# Nanobody substitutions against an archaeal exosome protein

The target is an exosome protein from Candidatus Methanosuratincola, possibly a single domain of it. The site spans a set of strands, their neighboring loops and a short stretch of helix.

Target sequence: MISKVSMSLICHATEDPRKVEQALLNLLPEGMRGSAQIKYTIARGHHGNEIRVASLEEEGTRAKDAVDYMTKLLPPGDLLRLRDEIDRFFDSRSALFIRFEKQKAYAGSLRLSESDDIIRVKISLQLRKGEDTKSRLLEILSLA

Starting nanobody (VHH): EVQLVESGGGLVQAGGSLRLSCVASGIDLRDDLLAWYRQPPGNERDWVATIVGDERYYADSVKGRFTVSRDNAKNTLYLQMNSLEPEDTATYYCWDFDRKIWGQGTLVTVSS

Predicted complex (target, then binder):
């Protein structure tokens, strides 16, 4: 069962924050975007040298709906890659870590990323006793 | 229990080098967005360096002297500090942006 979805990206100093926020919102079903809360964490050195991390978290039913939506947005080739390489995308503590192309998300599409300018998505599971994490992830992603 | 534990601090003369380690337990660091911060005596915490994927970002005051890296097999974040200056004296902290946890800090003192 999906318990939480966390989405984050770096907002570079030269980027329009509104576009960065839209890239995050585009990972959510349209009906959920108005109530989504984007938060910034600012990493700041002396004299204004800084990076900003924009993040958005959803829990419970909203997290499940967000993951279902993202699965529908991914092209079949990316879904197959996620299935075939699932061991690269999860950690031993029942979380799936996925990287998406930031600029594609801003434009309204979703692609798994091999670049460095990404949206980082963490999908947290709550497993029942005896459940296999890998099999459960495949079911949730409709890949089993 | 989730913890980040820094080590490798100490007293070093100006021009010297140190390597700091931040070992995670209770979690896998994997592809987390990770950072080093430092807090000079009597001052606020300052950002030093961030690593995400293959991207590394540095505060201007440490560029060219410090290198951030990570070894996922050891679940460890590193900060290699070269050409140390007295103004680098601080308690150094690791931070995980995704999990919002701090380490406990390791003191670096750079003497003239």
């Amino acid at each position: 069962m999906i318990s939480k979805v966390s989405m984050s990206l770096i907002c570079h100093a030269t980027e329009d924050p509104r576009k960065v926020e839209q890239a995050l919102l585009n990972l959510l079903p349209e009906g959920m975007r108005g109530s989504a809360q984007i938060k910034y964490t600012i990493a700041r050195g002396h004299h204004g040298n800084e990076i900003r991390v924009a993040s958005l978290e959803e829990e419970g039913t909203r997290a499940k709906d967000a993951v279902d939506y993202m699965t529908k947005l991914l092209p079949p080739g990316d879904l197959l890659r996620l299935r075939d390489e699932i061991d690269r995308f999860f950690d031993s503590r029942s979380a799936l870590f996925i990287r998406f192309e930031k600029q594609k998300a801003y434009a309204g599409s979703l692609r798994l990323s091999e670049s460095d300018d990404i949206i980082r998505v963490k999908i947290s599971l709550q497993l029942r006793k005896g459940e296999d994490t890998k099999s459960r992830l495949l079911e949730i992603l409709s890949l089993a | 229990e989730v913890q980040l534990v820094e080590s490798g601090g100490g007293l070093v003369q100006a021009g010297g080098s140190l390597r700091l380690s931040c070992v995670a337990s209770g979690i896998d660091l994997r592809d987390d967005l990770l950072a080093w911060y430092r807090q000079p005596p009597g001052n606020e915490r300052d950002w030093v360096a961030t690593i995400v994927g293959d991207e590394r970002y540095y505060a201007d005051s440490v560029k060219g002297r410090f290198t951030v890296s990570r070894d996922n097999a050891k679940n460890t974040l590193y900060l290699q500090m070269n050409s140390l200056e007295p103004e680098d004296t601080a308690t150094y902290y690791c931070w995980d942006f995704d999990r919002k946890i701090w380490g406990q800090g390791t003191l670096v003192t750079v003497s003239s």

Every structure and outcome here is computed, and none is confirmed by experiment. Numbering runs sequentially along each chain and follows no antibody scheme. Each variant alters the binder, starting from the best design so far, called the template.

## 1. Asp32Gln/Leu33Tyr/Arg99Trp

In CDR1, Asp32 grazes target Arg120 and Leu33 rests on target Ile10 and Val53. In CDR3, Arg99 lies near the like-charged target Lys122. The substitutions lower predicted affinity, and the template stays. No reliable pose emerges, so crowding by the larger tyrosine is only one possible cause.

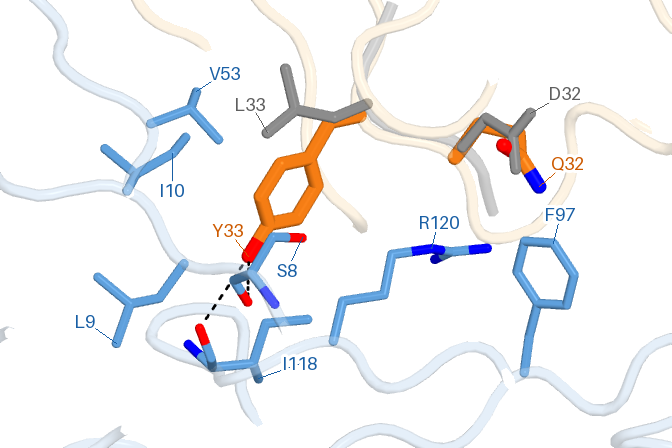
Leu33Tyr and Asp32Gln near target Ile10, Val53 and Arg120, with old side chains gray, new ones orange and target residues blue. Here and below, any dashes link polar atoms that lie close in one sampled model; some don't hold up in repeat predictions, and the text doesn't count them.

## 2. Thr50Leu/Phe97Arg/Asp98Asn

Binder Thr50 contacts target Ile51, binder Phe97 covers target Thr41 and Val53, and binder Asp98 forms a salt bridge with target Arg120. With these changes, the binder is expected to bind less avidly. Its placement is uncertain, but removing an acid and adding a positive charge near target Arg120 is plausibly unfavorable.

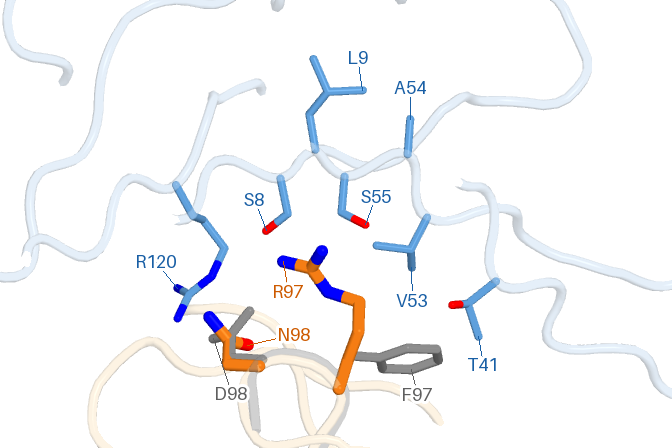
Phe97Arg and Asp98Asn overlaid on the template pose, near target Thr41, Val53 and Arg120.

## 3. Asp32Thr/Asp54Gly

Binder Asp32 lightly touches target Arg120, while Asp54 in CDR2 sits near another acid, target Asp116. Introduced into the template, the pair produces a predicted loss in binding. There is no dependable pose, and the old contacts do not explain the result.

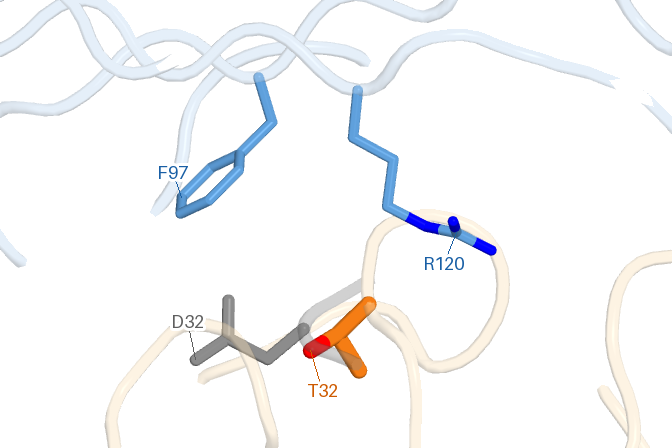
Asp32Thr beside target Phe97 and Arg120.

## 4. Asp28Asn/Asp31Leu/Arg99Tyr

Binder Asp28 and Arg99 face like charges, target Asp91 and Lys122 respectively, and binder Asp31 makes a backbone hydrogen bond to target Arg120. In the prediction, this variant far outperforms the template and replaces it.

Asn28 now lies against target Asp91. Leu31 keeps the backbone bond and meets target Phe97, as does binder Asp98. Tyr99 hydrogen-bonds to target Asp91 and leans on target Lys122. Relieved repulsion and added nonpolar contact probably help, though no substitution can be credited alone.

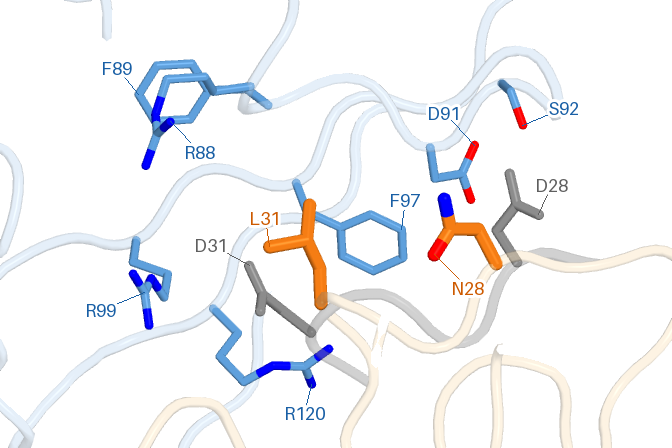
Asp31Leu and Asp28Asn near target Asp91, Phe97 and Arg120.

## 5. Tyr57Trp/Asp98Leu

Tyr57 in CDR2 contacts target Ile10, His12 and Ile51, while binder Asp98 touches target Phe97 and pairs with target Arg120. This variant is predicted to leave the binder much less able to bind. No clear pose results. Leucine cannot keep the salt bridge, and tryptophan may be too bulky.

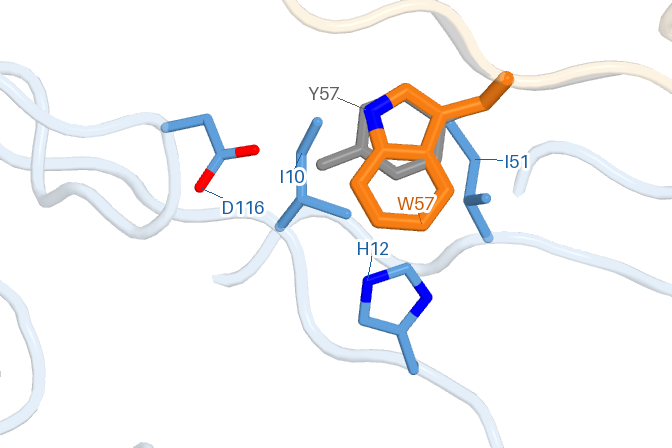
Tyr57Trp overlaid on the template pose, near target Ile10, His12 and Ile51.

## 6. Asn28Tyr/Thr50Phe

Binder Asn28 rests against target Asp91, and binder Thr50 against target Ile51. The two aromatic replacements sharply lower computed affinity. The binder cannot be placed reliably, perhaps because one or both rings lack room.

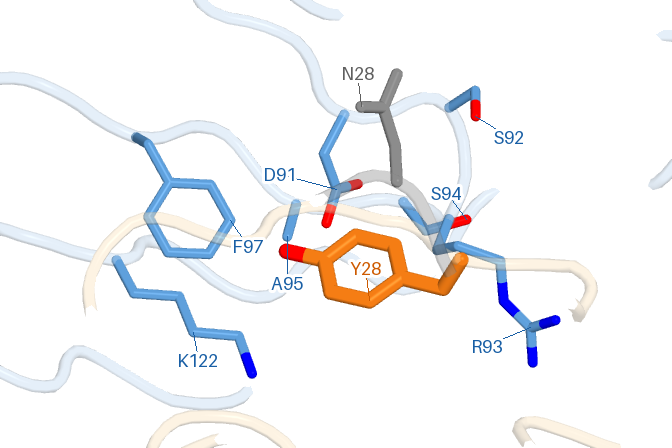
Asn28Tyr overlaid on the template pose, near target Asp91, Ser92 and Arg93.

## 7. Leu31Asp/Tyr99Ile

Binder Leu31 contacts target Phe97, and binder Tyr99 engages target Asp91 and Lys122. With this pair, the binder is expected to bind far less avidly.

Asp31 keeps the backbone bond and gains a salt bridge with target Arg99, but Ile99 loses the hydrogen bond and scarcely reaches target Lys122. Framework Trp47 also loses its backbone bond with target Arg44. The new charge pair apparently cannot make up for what leucine and tyrosine supply together.

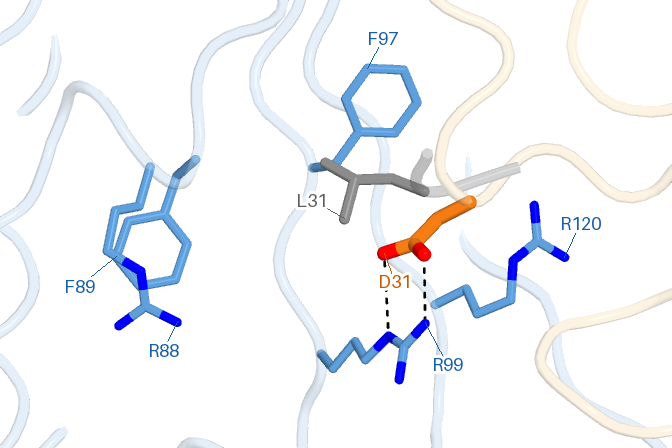
Leu31Asp near target Phe97, Arg99 and Arg120.

## 8. Tyr57Lys/Ala59Leu

Binder Tyr57 covers target Ile10, His12 and Ile51, while binder Ala59 brushes target Gly45 and Asn49. In the template, these substitutions produce a large predicted loss in binding. The pose is unresolved, but a charged lysine seems a poor substitute for a ring lying on isoleucines.

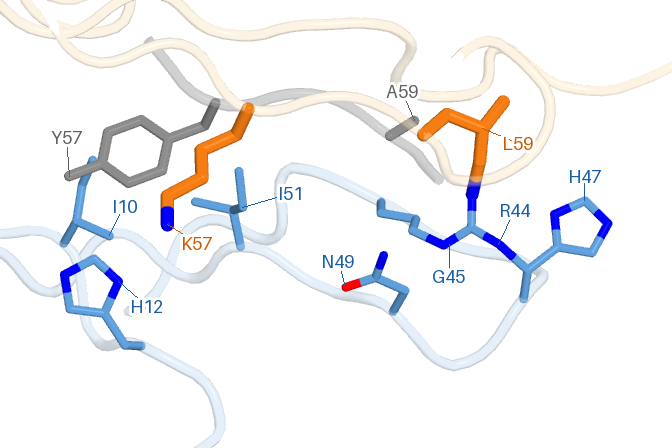
Tyr57Lys and Ala59Leu near target Ile10, Gly45, Asn49 and Ile51.

## 9. Arg30Gln/Asp32Tyr/Phe97Ser

Binder Arg30 hydrogen-bonds to the backbone of target Arg88, binder Asp32 skims target Phe97 and Arg120, and binder Phe97 contacts target Thr41 and Val53. The modelled variant falls far short of the template and has no trustworthy pose. Serine would give up most of the packing at binder position 97, though the other changes may also cost.

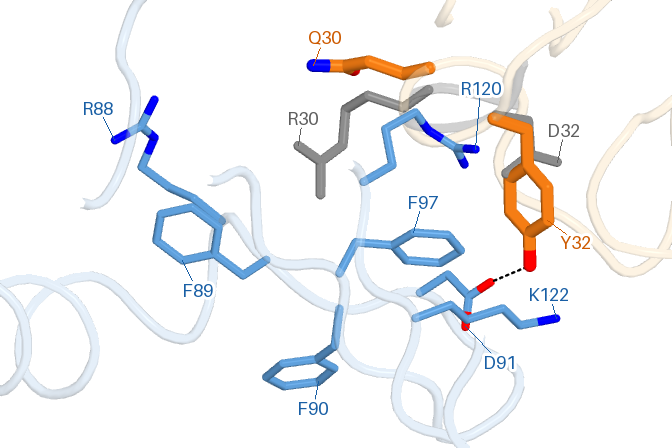
Asp32Tyr and Arg30Gln near target Arg88, Phe97 and Arg120.

## 10. Asn28His/Asp98Met

Binder Asn28 touches target Asp91, and binder Asp98 bridges to target Arg120. The variant is predicted to be far less able to bind. Its position on the target is uncertain, but as in variants 2 and 5, losing the acid at 98 is a likely contributor.

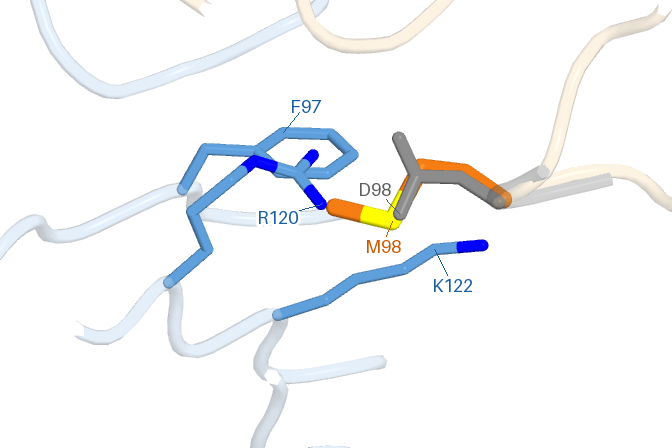
Asp98Met overlaid on the template pose, near target Phe97, Arg120 and Lys122.

## 11. Asp32Glu/Tyr58Asn/Ala59Thr

Binder Asp32 grazes target Phe97 and Arg120. Binder Tyr58 makes a backbone hydrogen bond to target Asn49, and neighboring Ala59 brushes target Gly45 and Asn49. These substitutions greatly lower predicted affinity.

Glu32 reaches target Phe97 but brings its charge close to target Asp91, while Asn58 loses the backbone bond. Binder Arg30 also ends up near target Arg99. Repulsion and the lost bond may both count.

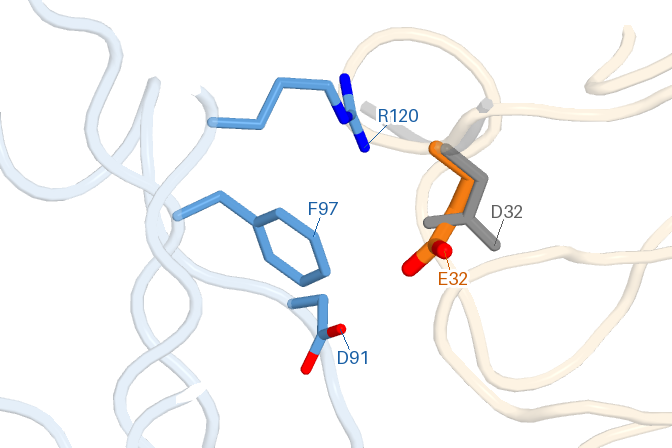
Asp32Glu near target Asp91, Phe97 and Arg120.

## 12. Asn28His/Leu33Asp/Tyr99His

Binder Asn28 and Tyr99 both contact target Asp91, and binder Leu33 rests on target Val53. With all three replaced, the binder is expected to bind much less avidly. No firm pose is available, though an acid against valine would plausibly shed water without gaining a partner.

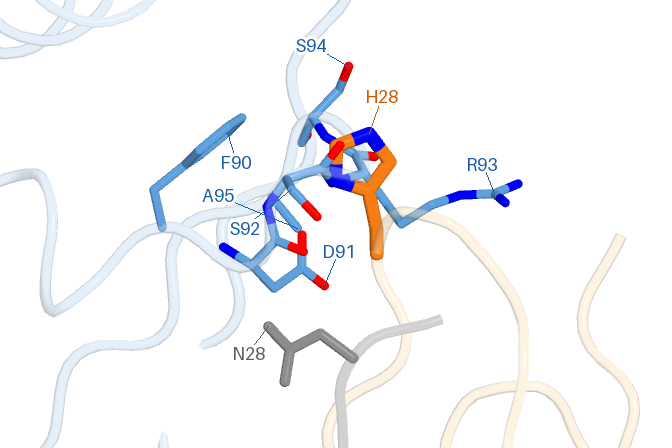
Asn28His overlaid on the template pose, near target Asp91, Ser92 and Arg93.

## 13. Glu55Arg/Phe97Trp

Glu55 in CDR2 lies against the like-charged target Asp116, and binder Phe97 covers target Thr41 and Val53. Introduced into the template, the pair produces a predicted gain in binding and is carried forward.

Arg55 keeps the contact with target Asp116, now with a complementary charge. Trp97 spreads across target Ser8, Val53 and Ser55. Either the charge reversal or the broader ring could explain the gain, which comes despite a lost salt bridge between binder Lys100 and target Glu57.

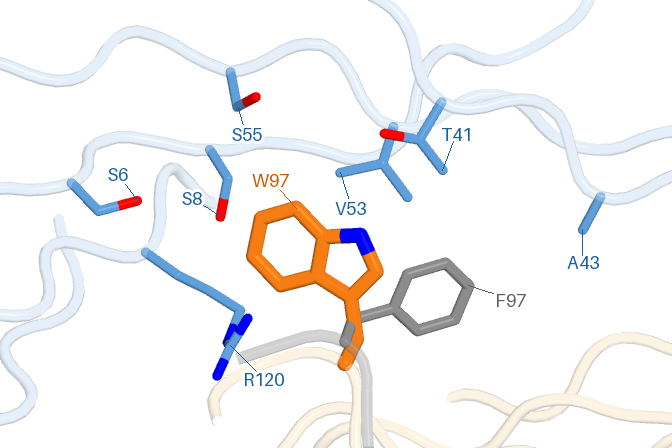
Phe97Trp near target Ser8, Thr41, Val53 and Ser55.

## 14. Asp32His/Gly53Ala/Arg56Thr

Binder Asp32 only skims target Phe97 and Arg120, binder Gly53 grazes target Arg99, and binder Arg56 has no persistent partner. The modelled variant outperforms the template and takes its place.

His32 settles against target Phe97, Ala53 lightly touches target Arg99, Asp116 and Ile118, and Thr56 remains unengaged. Binder Tyr99 adds a hydrogen bond to target Ser94. Histidine may supply the packing seen with Glu32 without its negative charge, although its effect is not isolated.

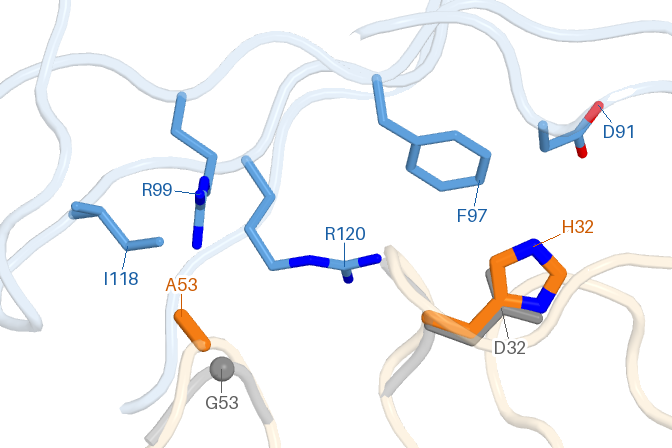
Asp32His and Gly53Ala near target Phe97, Arg99 and Ile118.

## 15. Asp54Gly/Arg55Ser/Trp97Arg

In this template, binder Asp54 has no steady contact, binder Arg55 forms a salt bridge with target Asp116, and binder Trp97 covers target Ser8, Val53 and Ser55. The variant is predicted to leave the binder less able to bind.

The new serine hardly reaches target Asp116. Arg97 still touches target Val53 but sits near target Arg120. The lost bridge, reduced packing and new repulsion are all plausible causes.

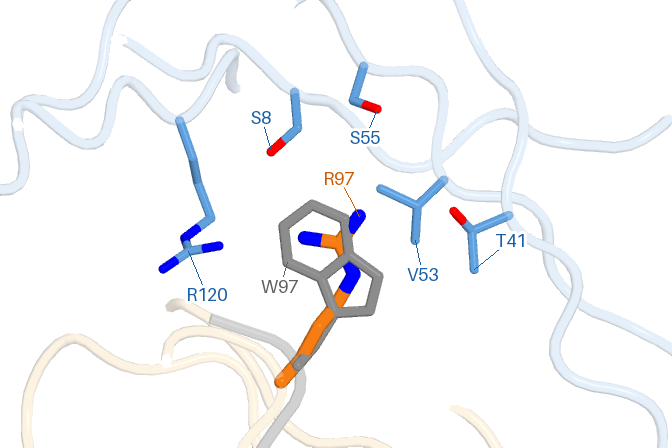
Trp97Arg near target Ser8, Val53 and Arg120.

## 16. Leu31Tyr/Arg55Gly

Binder Leu31 nestles against target Phe89 and Phe97, while binder Arg55 pairs with target Asp116. Together, the substitutions steeply lower computed affinity.

Tyr31 keeps the aromatic contacts and adds target Arg99, but Gly55 loses the bridge. Farther away, binder Trp47 and Asp60 lose their backbone bonds to the target, suggesting that the whole binder shifts.

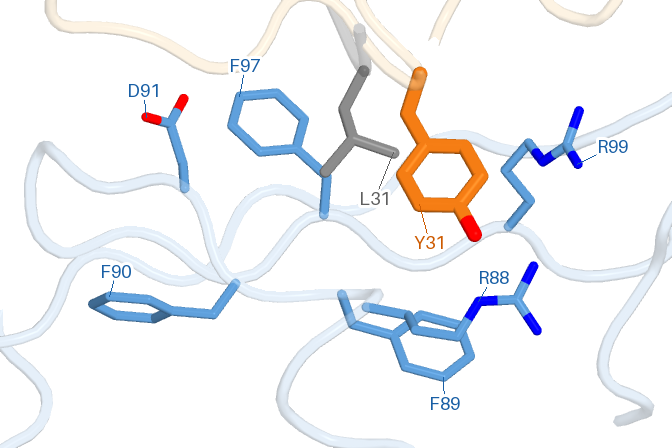
Leu31Tyr near target Phe89, Phe97 and Arg99.

## 17. Thr50Val/Val52Glu/Tyr58Leu

In CDR2, Thr50 contacts target Ile51, Val52 contacts target Arg120, and Tyr58 makes its backbone bond to target Asn49. With these changes, the binder is expected to bind far less avidly.

Val50 makes only glancing contacts, Glu52 lies against target Ile10, Ile118 and Arg120, and Leu58 keeps the backbone bond. Binder Trp47 trades its backbone bond with target Arg44 for contact with target Asn49. Placing an acid between isoleucines may be costly even with an arginine nearby.

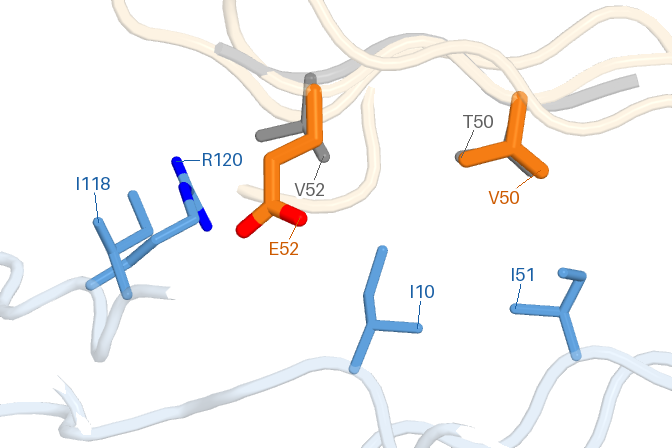
Val52Glu and Thr50Val near target Ile10, Ile51, Ile118 and Arg120.

## 18. Asn28His/Tyr58Leu

Binder Asn28 now only brushes target Asp91 and Ser92, and binder Tyr58 bonds through its backbone to target Asn49. The pair produces essentially no net change in predicted binding, so the template stays.

His28 gains a backbone bond with target Asp91 and rests on target Ser92, while Leu58 preserves the bond to target Asn49. Unless their effects cancel, both are tolerated. That points toward Asp98Met in variant 10, albeit on an earlier template, and toward Thr50Val or Val52Glu in variant 17.

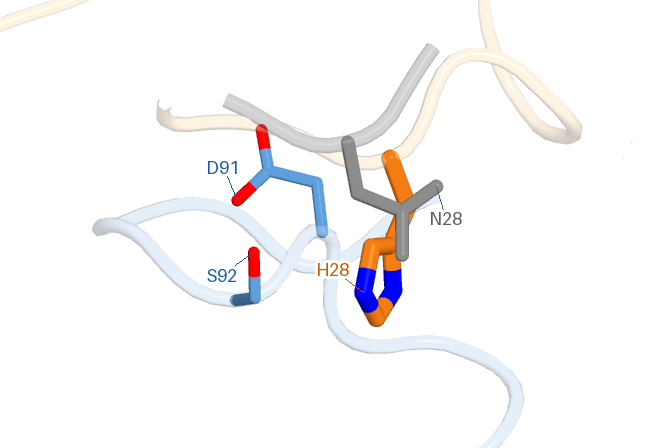
Asn28His beside target Asp91 and Ser92.

## The final design and what the target wants

The best design is variant 14, predicted to bind far better than the start. It carries Asp28Asn/Asp31Leu/Arg99Tyr, Glu55Arg/Phe97Trp and Asp32His/Gly53Ala/Arg56Thr.

Final sequence: EVQLVESGGGLVQAGGSLRLSCVASGINLRLHLLAWYRQPPGNERDWVATIVADRTYYADSVKGRFTVSRDNAKNTLYLQMNSLEPEDTATYYCWDWDYKIWGQGTLVTVSS

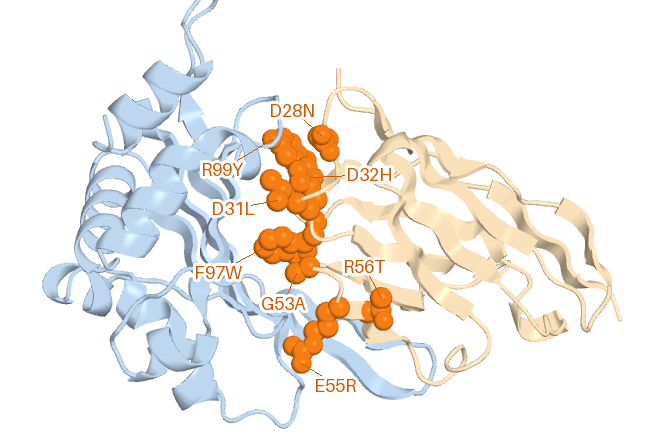
The final complex, with the target pale blue, the binder pale orange and side chains that differ from the start as orange spheres.

Because substitutions come in groups, preferences at single positions are inferences. In CDR1, the predictions favor Leu31 and His32 against target Phe97, and nonpolar Leu33 on target Ile10 and Val53. In CDR3, they favor a broad aromatic at 97 over target Val53, an acid at 98 for target Arg120, and tyrosine at 99 to bond with target Asp91 and Ser94.

In CDR2, they favor compact, uncharged Thr50 and Val52, a positive residue at 55 facing target Asp116, and Tyr57 on target Ile10 and Ile51. Backbone bonds from binder Trp47 to target Arg44, and from binder positions 58 and 60 to target Asn49, complete the interface.

The predictions disfavor acids beside target Asp91, positive charges beside target Arg120 or Lys122, charged side chains on the nonpolar patch around target Ile10, and changes that disturb those backbone bonds.